Scientist: The target is antibiotic biosynthesis monooxygenase: MKFAQIIDFETERIDEVRDLLRAYEEQARSQARAGAPTTRTLLQDRANPRRYLAVVEFASYEEAMANSKAPETGELAGRLSELMTRPTVYTDCDVHED

The starting design is an 87-residue minibinder: SENLTPDERDDREYREKLARAAEEKAPYADEVERYLRERGDEEGLRRLRNFRRLYERLKAGEKLNPSEFGYAVRFMERALERIKADQ

Where do they meet?

Colleague: Mostly along the target's helical surface from Y61 to E82, plus Y90 on a strand. Binder helix 1 covers Y61, M65 and K69, helix 3 faces E82, and helix 4 lies across S68 and G74. All structures and outcomes here are computed, with no experiment behind them.

Scientist: The first round pairs E13R with Y71M. Binder E13 has no steady contact, while Y71 rests against target G74, E75 and G78. Is binding tighter or looser?

Colleague: Far looser, by prediction, with no reliable placement on the target. I suspect the interface position, 71, but the mutations aren't separated.

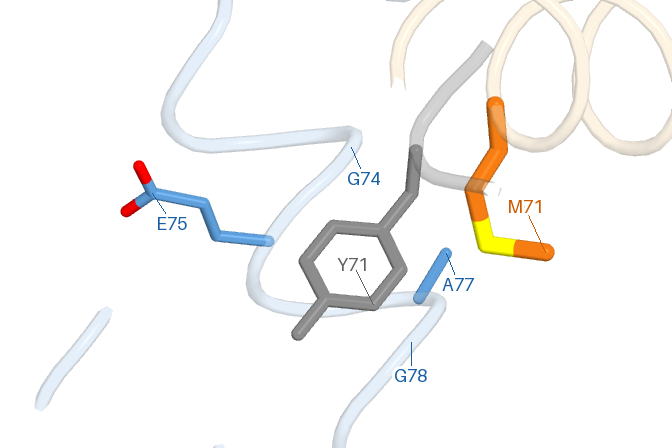
Y71M beside target G74, E75, A77 and G78, with the old side chain gray, the new one orange and target residues blue. Dashes in these pictures mark polar contacts in a single prediction; some don't hold up in repeat predictions, and the text doesn't count them.

Scientist: Binder Y14 leans on target K69. Does binding get better or worse with Y14L?

Colleague: Much worse, the prediction says, and no clear pose emerges. Leucine may lack the broad face that a ring offers lysine.

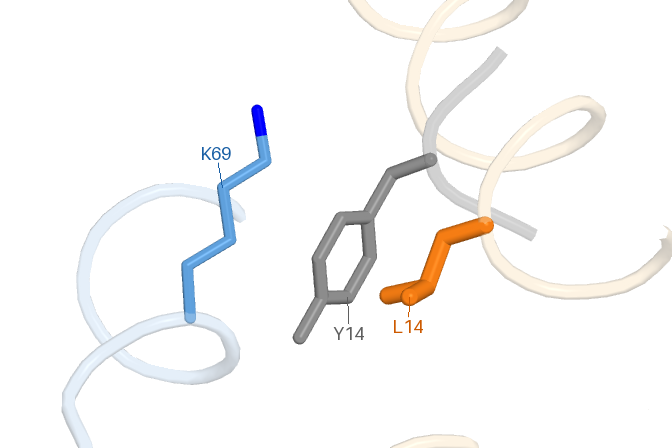
Y14L next to target K69.

Scientist: Could Y71S, replacing the ring over target G74, E75 and G78, boost binding?

Colleague: No, predicted binding falls sharply. The placement is uncertain, so contacts can't explain why.

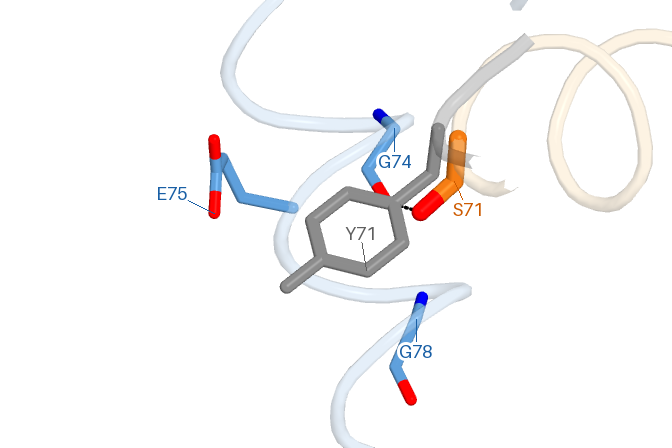
Y71S with target G74, E75 and G78.

Scientist: Binder S67 hydrogen-bonds to the backbone of target S68. Does S67H give better affinity?

Colleague: No, poorer predicted affinity, without a dependable pose. Histidine may be too bulky so near the target's backbone.

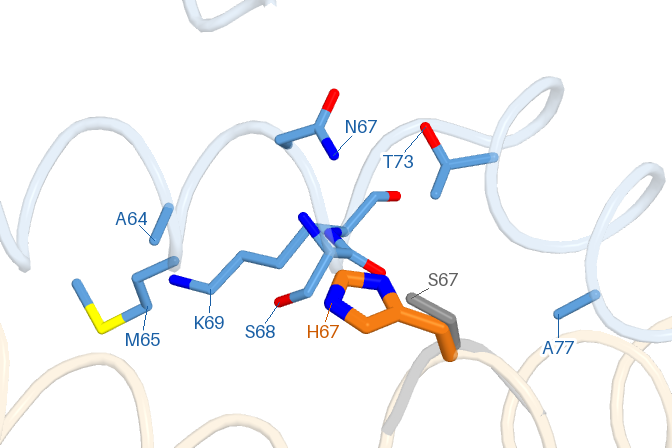
S67H laid onto the earlier design's pose, near target S68, K69 and T73.

Scientist: Y71G removes the side chain covering target G74, E75 and G78. A weaker or stronger partner?

Colleague: Stronger, as modelled, and it becomes the incumbent, the design that further mutations build on. G71 only grazes target G74, but binder R46 now meets E82, and R47 gains a salt bridge to E75 and contact with G78. Removing the ring may let helix 3 settle closer, though serine's result shows that smallness alone isn't enough.

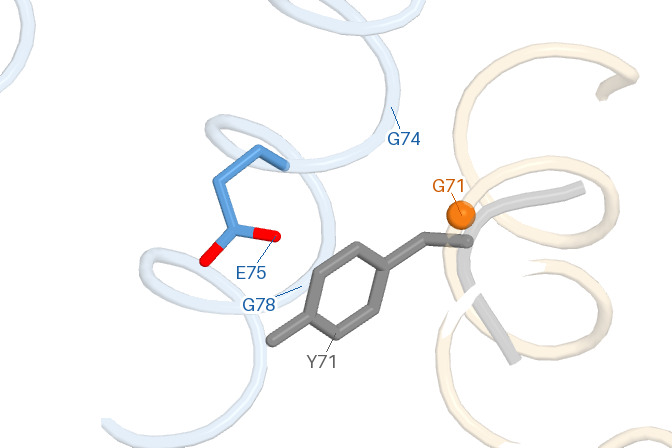
Y71G opposite target G74, E75 and G78.

Scientist: Binder N65, in a loop, touches target Y90. Does N65L bind more tightly or loosely than the incumbent?

Colleague: Far more loosely, in the prediction, with no trustworthy pose. The loop may need asparagine's polarity or backbone preferences.

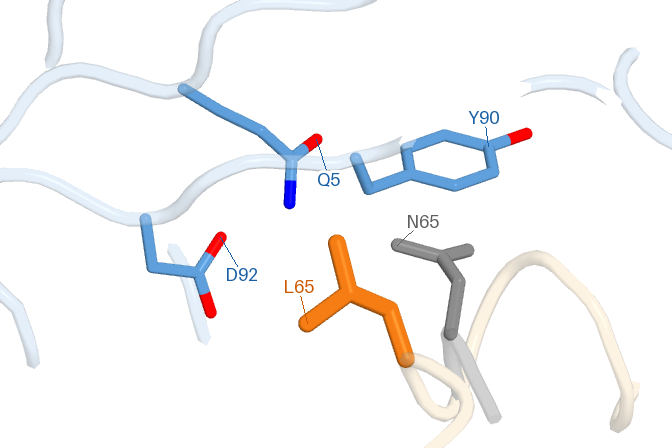
N65L laid onto the earlier design's pose, near target Q5, Y90 and D92.

Scientist: Now N65L, at that Y90 contact, comes with E43W in helix 3, where the glutamate brushes target R79. Better or worse?

Colleague: Predicted to be much worse, again without a settled placement. N65L alone does that, so we learn little about tryptophan.

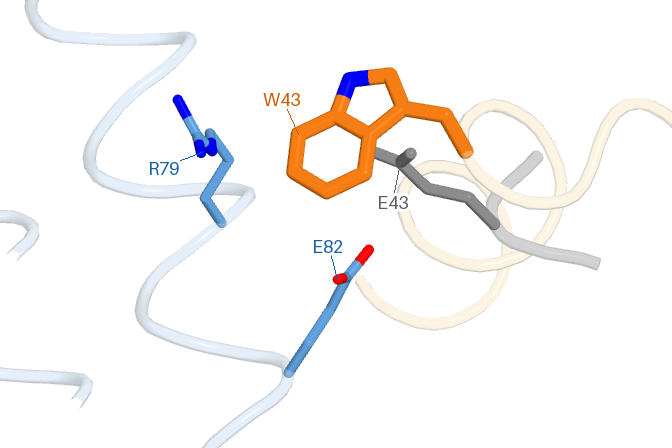
E43W near target R79 and E82.

Scientist: Binder R46 forms a salt bridge with target E82, and S67 sits against S68. Could R46H with S67L boost binding?

Colleague: No, a large drop is expected, and the pose is unresolved. Losing the charge pair, crowding position 67, or both could be responsible.

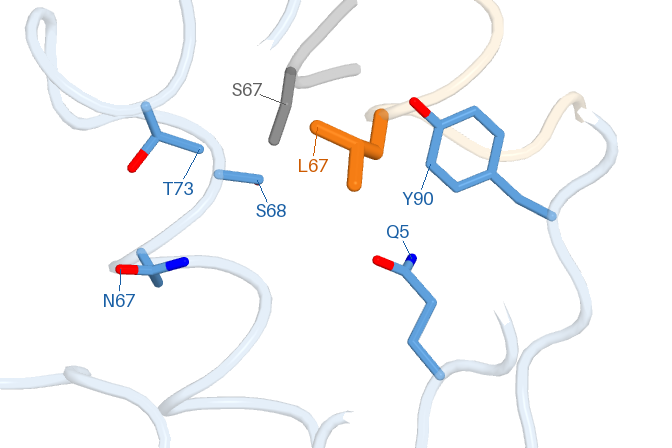
S67L among target N67, S68, T73 and Y90.

Scientist: Does E43R with S67A improve affinity? The old residues skim target R79 and touch S68, respectively.

Colleague: Yes, far better predicted affinity, and both carry forward. R43 forms a salt bridge with target E82, despite lying against positive R79, and A67 contacts S68 and T73. Binder R47 gains packing against E82, while R46 loses it and R74 leaves target P71. Removing an acid near E82 and fitting a methyl into a tight spot could both help, but neither is isolated.

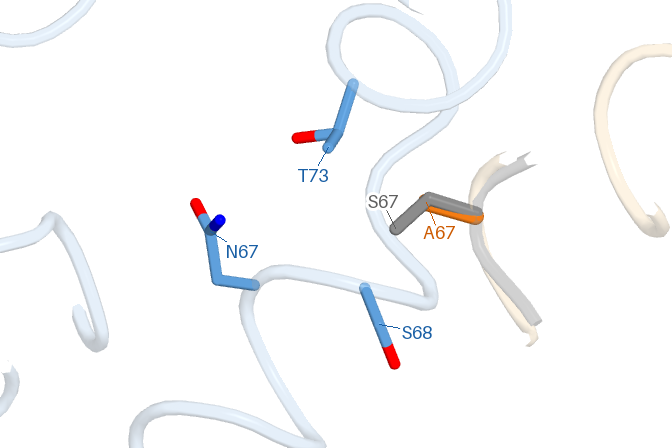
S67A beside target N67, S68 and T73.

Scientist: R43L replaces that arginine bridging to target E82. Tighter or looser?

Colleague: Looser, as computed. L43 hardly reaches E82, and the loss probably reflects leucine's inability to make a polar bond there.

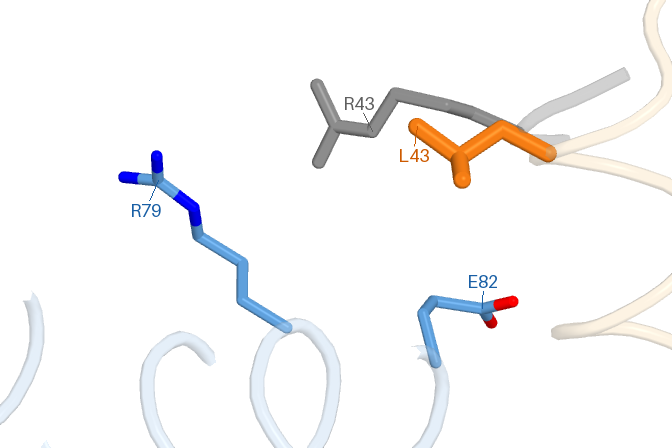
R43L with target R79 and E82.

Scientist: And R43H, changing the same arginine between target R79 and E82: better or worse?

Colleague: Predicted to be better, making it the incumbent. H43 lies against E82 and hydrogen-bonds to it, and binder R46 regains its packing there. Mostly neutral histidine plausibly keeps a polar link without repelling R79.

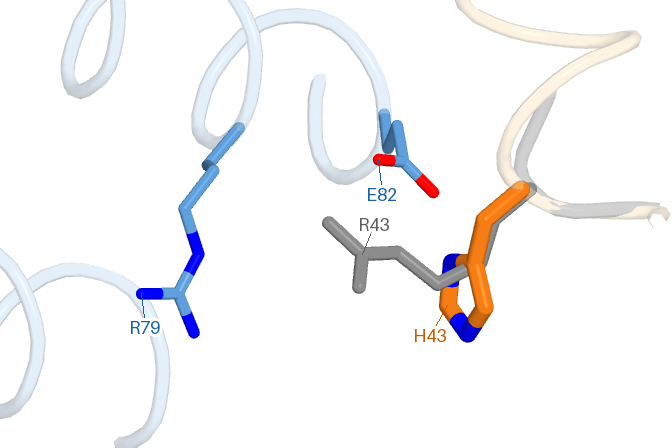
R43H with target R79 and E82.

Scientist: Binder R47 pairs with target E75 and lies along G78 and E82. Could R47Y boost binding?

Colleague: No, it greatly reduces modelled binding. Y47 still touches G78 and hydrogen-bonds to target G74's backbone, but the salt bridge goes, and binder N50 loses target S81. The new bond seems a poor substitute for the charge pair.

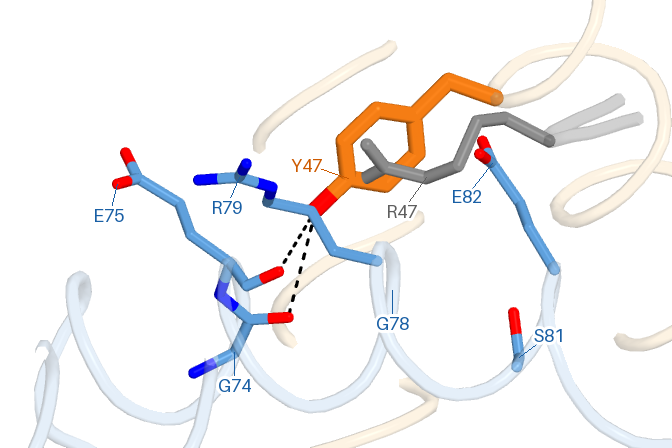
R47Y facing target G74, E75, G78 and E82.

Scientist: Binder A67 nestles against target S68 and T73, and binder E68 against Y90. Does A67I with E68W give better affinity?

Colleague: No, far poorer predicted affinity, with no convincing pose. Crowding would fit the other bulky substitutions at 67, though tryptophan may contribute.

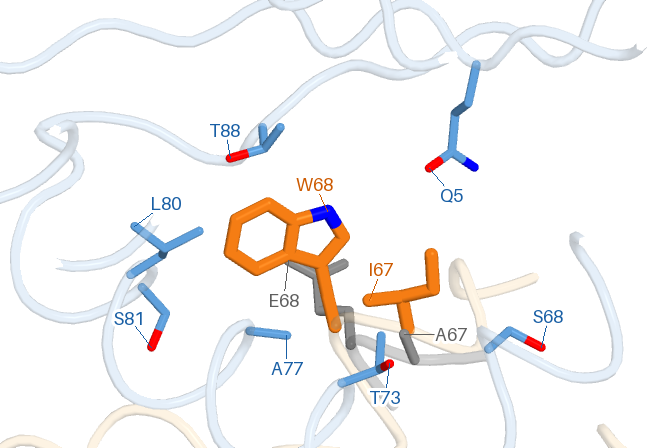
E68W and A67I near target Q5, S68, T73 and A77.

Scientist: Y14W enlarges the ring against target K69. A weaker or stronger partner?

Colleague: Neither, by prediction, so tyrosine stays. W14 keeps the K69 contact, which suggests that another aromatic face can serve.

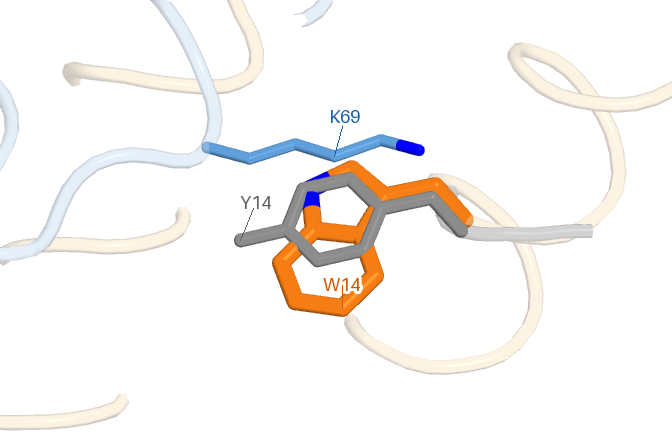
Y14W next to target K69.

Scientist: This round combines Y14F, at that K69 contact, with R78Y in helix 4, where arginine forms a salt bridge with target E75. Tighter or looser?

Colleague: Looser, as modelled. F14 still meets K69 and binder R74 regains target P71, but Y78 has no lasting contact. The cost could come from the lost bridge, the new ring at 78 or the missing hydroxyl at 14.

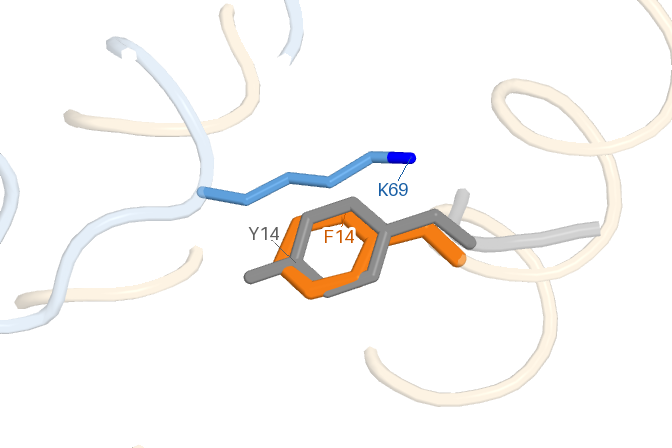
Y14F next to target K69.

Scientist: Binder R46 lies against target E82 and pairs with its charge. Is R46K better or worse?

Colleague: Predicted to be neither, so arginine stays. K46 touches E82 without the salt bridge and approaches the target's positive R13. That bridge may be dispensable.

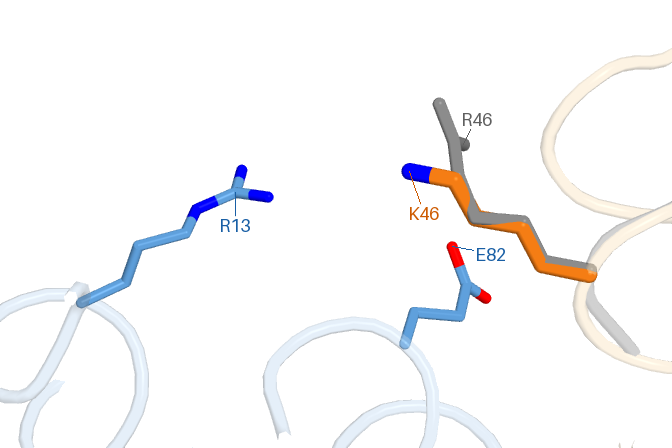
R46K with target R13 and E82.

Scientist: Binder H43 hydrogen-bonds to target E82, and R78 pairs with E75. Could H43S with R78L boost binding?

Colleague: No, predicted binding stays about level, and the incumbent holds. S43 keeps the hydrogen bond, while L78 finds no steady partner. A small donor may suffice at 43 and the bridge from 78 may be optional, unless the effects offset each other.

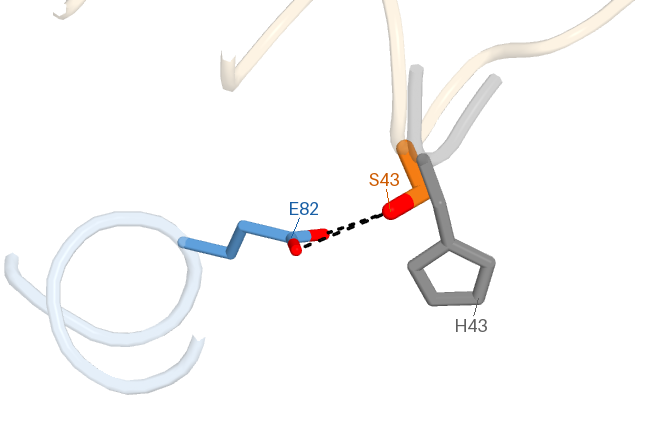
H43S beside target E82.

Scientist: Which design ranks best overall?

Colleague: The one carrying E43H, S67A and Y71G, predicted to bind far better than the start: SENLTPDERDDREYREKLARAAEEKAPYADEVERYLRERGDEHGLRRLRNFRRLYERLKAGEKLNPAEFGGAVRFMERALERIKADQ

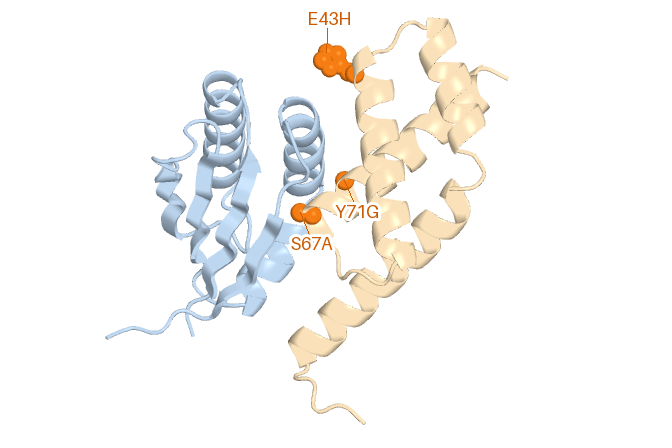
The final complex, with the target pale blue, the binder pale orange and side chains that differ from the start as orange spheres.

Scientist: So what does this target want from a binder?

Colleague: The predictions favor polar partners for its acidic E75 and E82: arginine at binder position 47, a hydrogen-bond donor such as histidine at 43, and arginine or lysine at 46. Where helix 4 approaches the target, they favor alanine at 67 and specifically glycine at 71. Tyrosine or tryptophan at 14 covers target K69, and asparagine at 65 suits Y90. Binder D11 also hydrogen-bonds to target Y61, though no mutation tests it.

They disfavor bulk at 67, leucine at 14, 43 or 65, serine at 71, and trading R47's charge for a tyrosine ring.